Student: The target is an HNH endonuclease signature motif containing protein from Bacillales.

Target sequence: MAYANYPDASYQADAKAEGPWLLNKKGVAYPIYTDPKSGKVLTEPSSTTWAKVSATGCALTTTERNNYRNWYDNNYGALNWADYEIHHIRPCAYGGTKDYSNLIPLPSSFHRSTVSPWWTNY

Starting minibinder sequence: MTDKEIEILLNEFKEIAKKQGIKEEKIDKAYKLLKKEVVEEAKKENKDDKDLRQVLFEVFINFLILL

This is the structural model for those sequences.
């Protein structure tokens, strides 16, 4: 994984406006996103060498999802949760936690097509 | 979700992984592991279909990273 002056053209629309860009092993730039209600930013990984770890127990339960959604709505105003999914900014497999500081709502298609898959080539 | 709907969903996950350039052997391994070890427990815990889809996707991505 490396910084570069231009991302892969297929992902340029999701990348930050100016470099250097953080590219995964397939040359795809880390996607930019700001949550519209909270202003929270989809933060780039702070390391290129996070170790793989067991993800056991890191996936959110139904109760934990409900608690996060209620907390979020109370603090920032209600999202239409039919359109959003809860994302671990640092993935469980790389040592991310369930702490709310590590959680961000993402549009469902963006989460599935762009953000989470980026990590498969970290 | 029905078994047929889950199969359609898991095939969508495989297509997302193929798009990332992940080798088919790894994709098939993650798919088989998800079906064998995760789907039935996830169905019991996640009665809302959207939650179930999200959990299965999250676990699938973690398998792709770890395998």
């Amino acid at each position: 994984m490396a910084y570069a002056n231009y991302p892969d053209a297929s992902y340029q629309a999701d990348a930050k406006a100016e470099g250097p860009w953080l590219l995964n092993k397939k040359g795809v730039a880390y996607p930019i996103y700001t949550d519209p209600k909270s202003g929270k930013v989809l933060t780039e990984p702070s390391s290129t060498t996070w170790a793989k770890v067991s993800a056991t127990g890191c996936a959110l339960t139904t109760t934990e999802r409900n608690n996060y959604r209620n907390w979020y709505d109370n603090n920032y105003g209600a999202l239409n949760w039919a359109d959003y999914e809860i994302h671990h900014i640092r993935p469980c497999a790389y040592g991310g936690t369930k702490d709310y500081s590590n959680l961000i709502p993402l549009p469902s298609s963006f989460h599935r097509s762009t953000v989470s898959p980026w990590w498969t080539n970290y | 979700m029905t078994d047929k709907e889950i199969e359609i969903l898991l095939n969508e996950f495989k297509e997302i992984a193929k798009k990332q350039g992940i080798k088919e052997e790894k994709i098939d391994k993650a798919y088989k592991l998800l079906k064998k070890e995760v789907v039935e427990e996830a169905k019991k815990e996640n009665k809302d279909d959207k939650d179930l889809r999200q959990v299965l996707f999250e676990v699938f991505i973690n398998f792709l990273i770890l395998l």

Tutor: All structures and binding outcomes here are computed predictions, not measurements.

Student: Would you expect F57W with I65V to destabilise the binder–target complex?

Tutor: Yes, it is likely destabilised severely. In the starting binder's third helix, F57 rests against the target's R112, S116 and P117, while I65 touches K52, A93, Y94 and W119. With a larger ring and a shorter branched side chain, the variant has no reliable placement on the target. Either substitution could be responsible, and neither is kept.

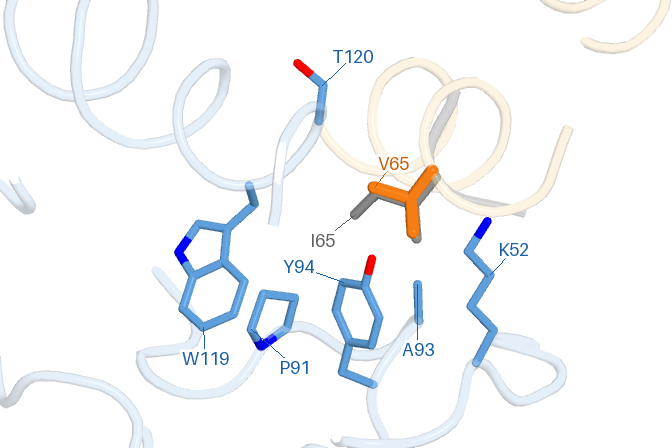
I65V, with the old side chain in gray, the new one in orange, and target residues including K52, A93, Y94 and W119 in blue. These views use one predicted model apiece and draw its polar contacts as dashes; a bond that most other predictions lack is treated as absent in the text.

Student: What does R53Q do to affinity for the target?

Tutor: It raises predicted affinity. The binder's R53, in the third helix, only grazes the target's R112, whereas glutamine hydrogen-bonds to it. A neutral polar group probably makes a better neighbour for that arginine than another positive charge. This becomes the best design so far, and the next variant builds on it.

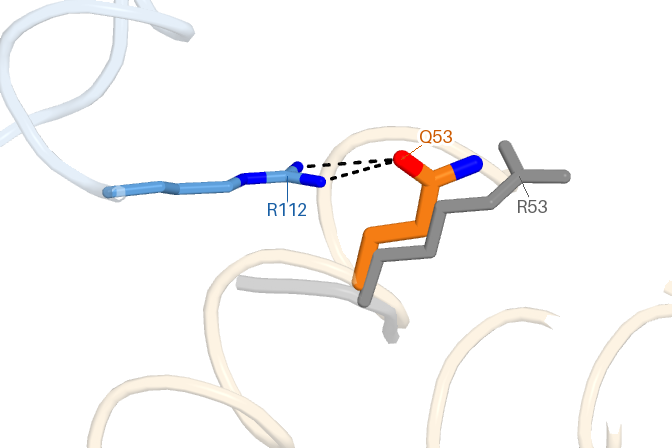
R53Q beside the target's R112.

Student: Predict the outcome of K47F on complex formation.

Tutor: It is predicted to leave complex formation about the same. K47, in the binder loop before the third helix, has no lasting contact with the target. Phenylalanine lies against the target's T61, T62 and R65, but the binder's N46 loses its hydrogen bonds to T62 and R65. Gains and losses may cancel, and the substitution is not kept.

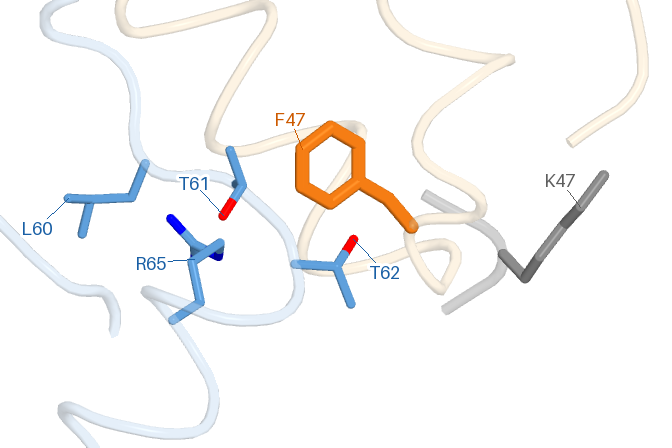
K47F with the target's L60, T61, T62 and R65.

Student: Would K47F together with Q54E destabilise the complex?

Tutor: No, the complex is likely stabilised. F47 makes the same contacts as it does alone. In the third helix, E54 preserves glutamine's hydrogen bond to the target's I86 backbone and adds a salt bridge to R65, which apparently outweighs sitting near the target's negative E85. Since K47F alone changes little, Q54E seems to supply the gain, at least alongside F47. Both join R53Q in the best design so far.

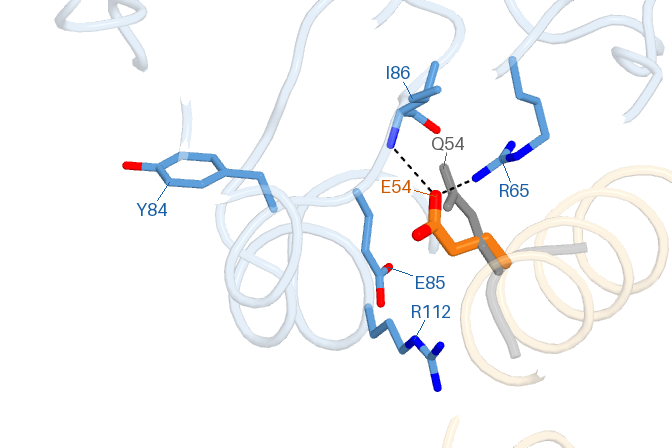
Q54E with the target's R65, E85, I86 and nearby residues.

Student: What do F13E and F47Y together do to affinity?

Tutor: They reduce predicted affinity. F13, in the binder's first helix, hardly reaches the target's R112, while glutamate forms a salt bridge with it. Y47 retains the ring's packing and adds a hydrogen bond to the target's L60 backbone. These contacts do not explain the decline. F13 might support the binder's own fold, but the two effects cannot be separated. Neither is kept.

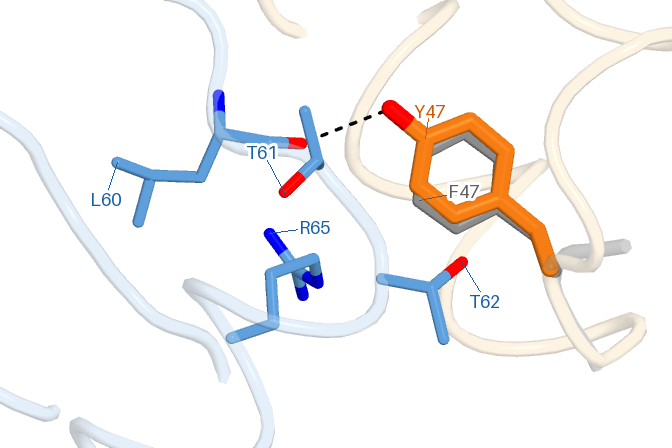
F47Y with the target's L60, T61, T62 and R65.

Student: Predict how D51F affects complex formation.

Tutor: Complex formation is predicted to be disfavoured. D51, in the third helix, forms salt bridges with the target's R65 and R69. Phenylalanine spreads across T62, R65, N66 and R69 but cannot pair with their charges, and the binder's E45 loses its hold on T61 and T62. This arginine patch appears to prefer an acid, so D51 stays.

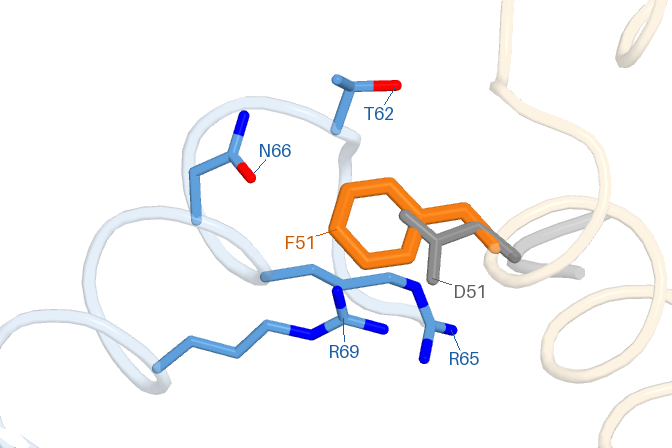
D51F with the target's T62, R65, N66 and R69.

Student: Would you expect E45F to destabilise the complex?

Tutor: No, stability likely stays about the same. E45, in the binder's second helix, touches the target's T61 and hydrogen-bonds to T62 through both side chain and backbone. Phenylalanine retains only the backbone bond, suggesting that the glutamate side chain contributes little. With no clear gain, E45 stays.

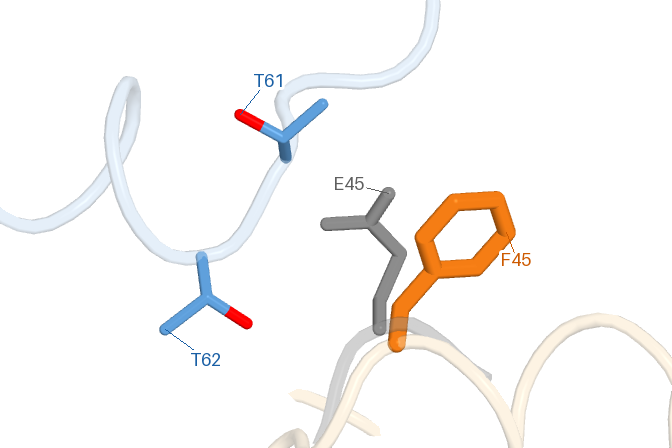
E45F beside the target's T61 and T62.

Student: How does L64D affect affinity?

Tutor: It sharply reduces predicted affinity. L64, near the end of the third helix, rests on the target's T120. With aspartate, no convincing bound arrangement emerges. A short, charged side chain probably cannot replace leucine's nonpolar fit, and aspartate is also less suited to helices. L64 stays.

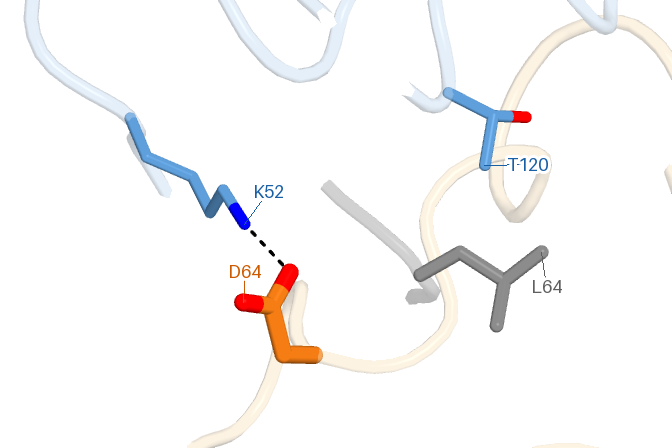
L64D with the target's K52 and T120.

Student: What is the outlook for complex formation with I61F and I65H?

Tutor: It is predicted to be disfavoured. In the third helix, I61 touches the target's S116 and T120, but phenylalanine reaches only T120. H65 gains T120 while giving up isoleucine's packing against K52 and P91, and the binder's L64 loses T120. The rings may fit here less well than branched aliphatic chains, though neither can be blamed individually. Both isoleucines stay.

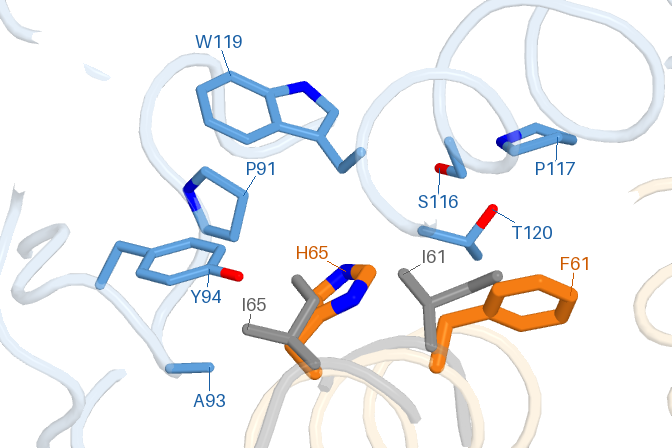
I61F and I65H with target residues including P91, Y94, S116, W119 and T120.

Student: Would I16Y with F47M destabilise the complex?

Tutor: No, its stability is likely much the same. In the first helix, Y16 trades isoleucine's contact with the target's P117 for packing on R112 and a hydrogen bond to its backbone. M47 still touches T61 and T62 but misses R65, and the binder's Q20 loses its bond to N121. The exchanges may balance, and neither substitution is kept.

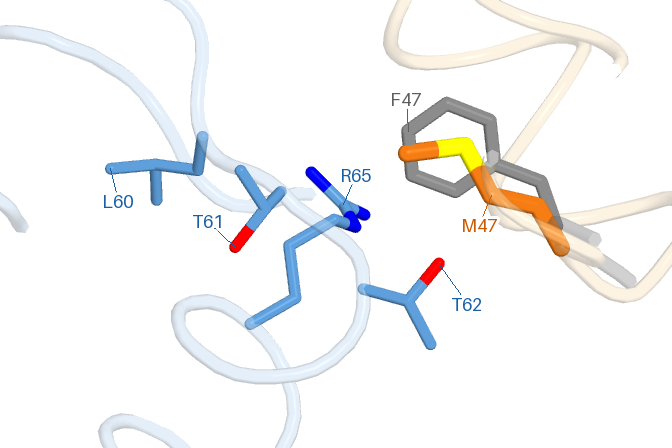
F47M with the target's L60, T61, T62 and R65.

Student: What does I16M alone do to affinity?

Tutor: It leaves predicted affinity essentially unchanged. Methionine lies against the target's P117 just as isoleucine does, so either nonpolar side chain seems adequate. I16 stays.

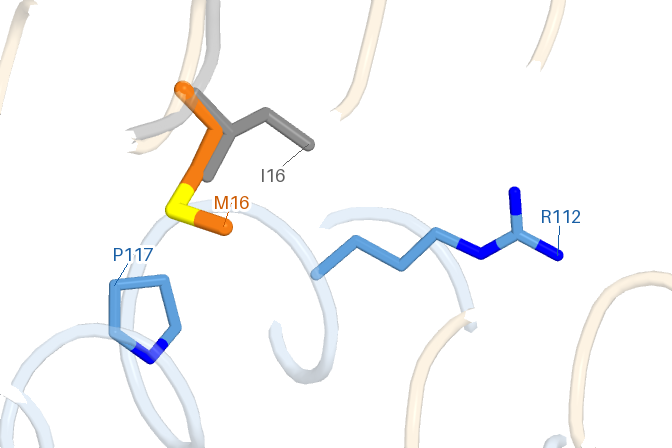
I16M with the target's R112 and P117.

Student: Predict the effect of K50F with L66M on complex formation.

Tutor: Complex formation is predicted to be disfavoured. K50, early in the third helix, touches the target's A82 and hydrogen-bonds to the backbones of W81 and Y84. Phenylalanine cannot make those bonds and only brushes A82. At the helix's far end, M66 retains leucine's contact with A93 and adds the target's S54 and A55. The lost bonds are a plausible cause, but the pairing leaves that unproven. Neither is kept.

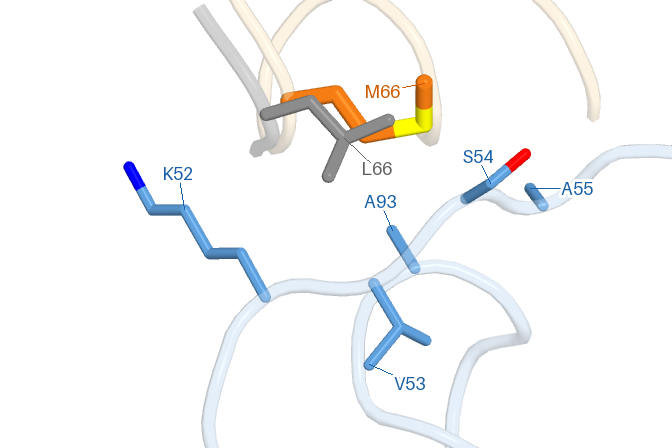
L66M with target residues including S54, A55 and A93.

Student: Would you expect F63M to destabilise the complex?

Tutor: No, stability likely stays about level. F63, in the third helix, has no persistent target contact, and methionine just grazes the target's A55. This position seems peripheral to the interface, and F63 stays.

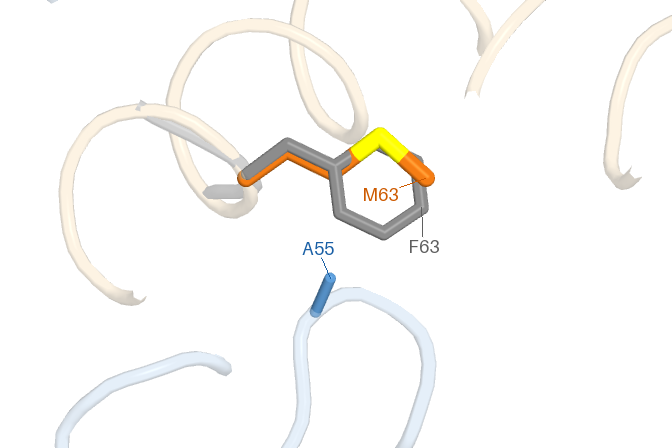
F63M near the target's A55.

Student: And what does L66P do to affinity?

Tutor: Predicted affinity hardly changes, although the contacts shift. L66 rests on the target's A93, whereas P66 touches T120 and Y122 and hydrogen-bonds through its backbone to Y94. Neighbouring binder residues pick up contacts with the target's K52. Proline usually disrupts helices, but this close to the chain's end there may be room to rearrange. L66 stays.

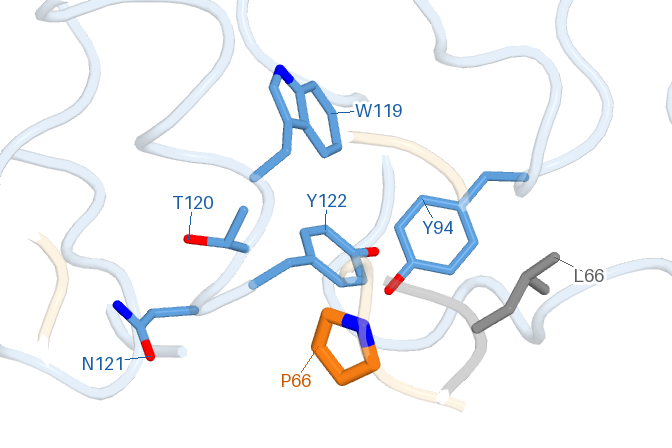
L66P, with the old binder laid onto the new pose, near target residues including Y94, T120 and Y122.

Student: Predict the outcome of F47M with F57E.

Tutor: Complex formation is predicted to be disfavoured. F57 now sits against the target's H111, R112 and S116. Glutamate retains R112 and hydrogen-bonds to S116, but loses H111. Meanwhile, M47 scarcely reaches the target's T62, and the binder's E45 lets go of T61 and T62. F47M is tolerated alongside I16Y, which casts suspicion on F57E, but both sites lose packing here. Neither is kept.

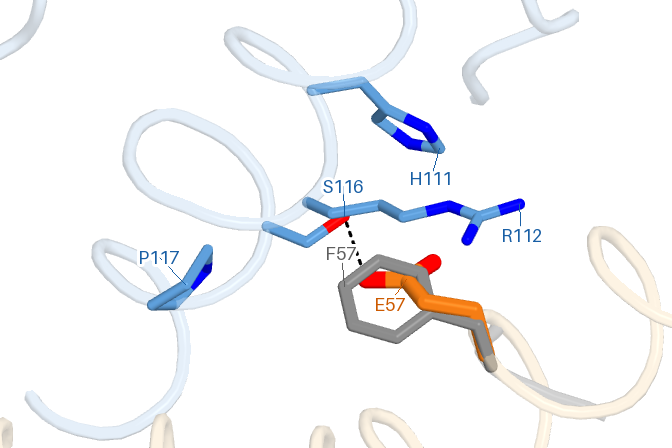
F57E with the target's H111, R112, S116 and P117.

Student: Would L64Y destabilise the complex?

Tutor: Yes, it is likely destabilised greatly. Leucine's contact with the target's T120 disappears, and tyrosine finds no stable partner on the target. Taken with L64D, this suggests that the position needs leucine's size and shape as well as its nonpolar character. L64 stays.

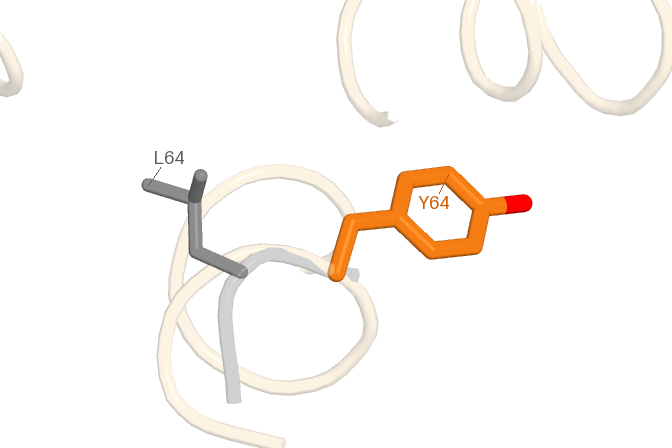
L64Y, with the old binder laid onto the new pose and no target residue near enough to draw.

Student: What do F57M and E58K together do to affinity?

Tutor: They reduce predicted affinity drastically, leaving no dependable docked structure. Methionine replaces the ring that lies against the target's H111, R112 and S116. Next along the helix, lysine replaces a glutamate that hydrogen-bonds to the target's H88, reversing the charge near an arginine-rich surface. Either could contribute, and neither is kept.

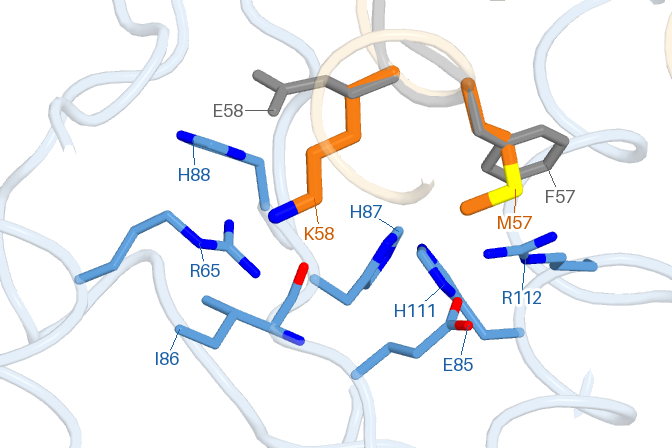
F57M and E58K, with the variant laid onto the earlier design's pose, near target residues including R65, H88, H111 and R112.

Student: Predict what K50L with F57L does to complex formation.

Tutor: It is predicted to be disfavoured. L50 still touches the target's A82 but cannot make lysine's hydrogen bonds to the W81 and Y84 backbones. L57 retains H111 and R112 but no longer reaches S116. Both sites give something up, so the cost cannot be assigned to one. Neither substitution is kept.

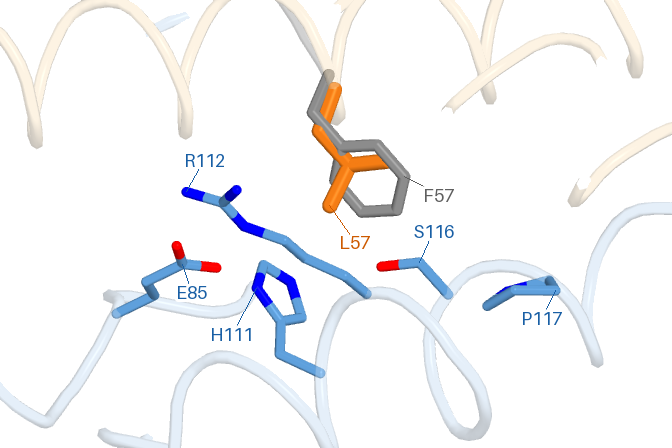
F57L with target residues including H111, R112 and S116.

Student: Would you expect E54R to destabilise the complex?

Tutor: Yes, the complex is likely destabilised. Arginine gains a salt bridge to the target's E85 and hydrogen bonds to the W81 and A82 backbones. However, it gives up glutamate's links to R65 and I86 and brings positive charge close to R69 and R112. The binder's K50 also loses its bonds to W81 and Y84. The surrounding arginines seem to matter more than E85, so E54 stays.

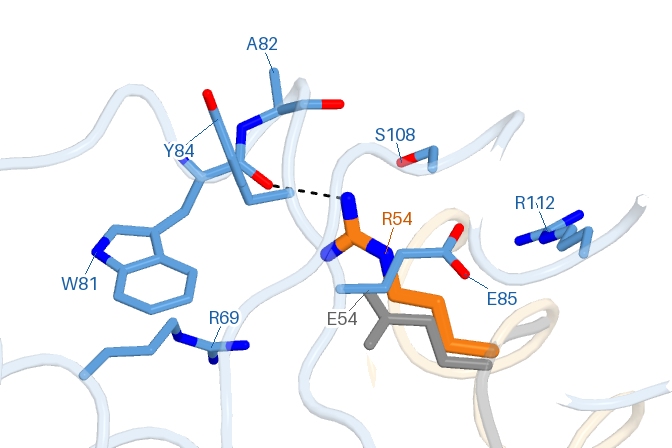
E54R with target residues including R69, W81, A82, E85 and R112.

Student: Which design is best overall, and what does this target want from a binder?

Tutor: The best carries K47F, R53Q and Q54E. It is predicted to bind far better than the starting design, with a confidently modelled interface.

Final sequence: MTDKEIEILLNEFKEIAKKQGIKEEKIDKAYKLLKKEVVEEAKKENFDDKDLQEVLFEVFINFLILL

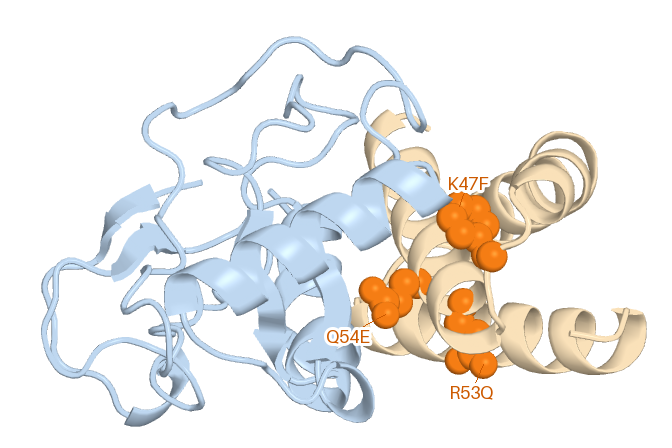
The whole final complex, with the target in pale blue, the binder in pale orange, and side chains that differ from the start as orange spheres.

Tutor: The predictions favour an interface carried mainly by the binder's third helix. Its early part suits acids at 51 and 54, facing the target's R65 and R69, and a neutral glutamine at 53 beside R112. Further along, leucine at 64 against the target's T120 is the clearest requirement.

The predictions also favour retaining the binder's K50 for backbone hydrogen bonds, F57 against the target's H111, R112 and S116, E58 beside H88, and isoleucines at 61 and 65 against the surface around A93, W119 and T120. That evidence is weaker, because these positions change only in paired substitutions. Binder positions 16, 45, 63 and 66 tolerate the replacements tried, and the loop's F47 adds packing without a clear benefit alone.

What the predictions discourage is positive charge at 53 or 54, trading the acid at 51 for a ring, and putting an acid or a bulky aromatic at 64. Extra contacts alone are a poor guide, as matching charge and shape appears to count for more.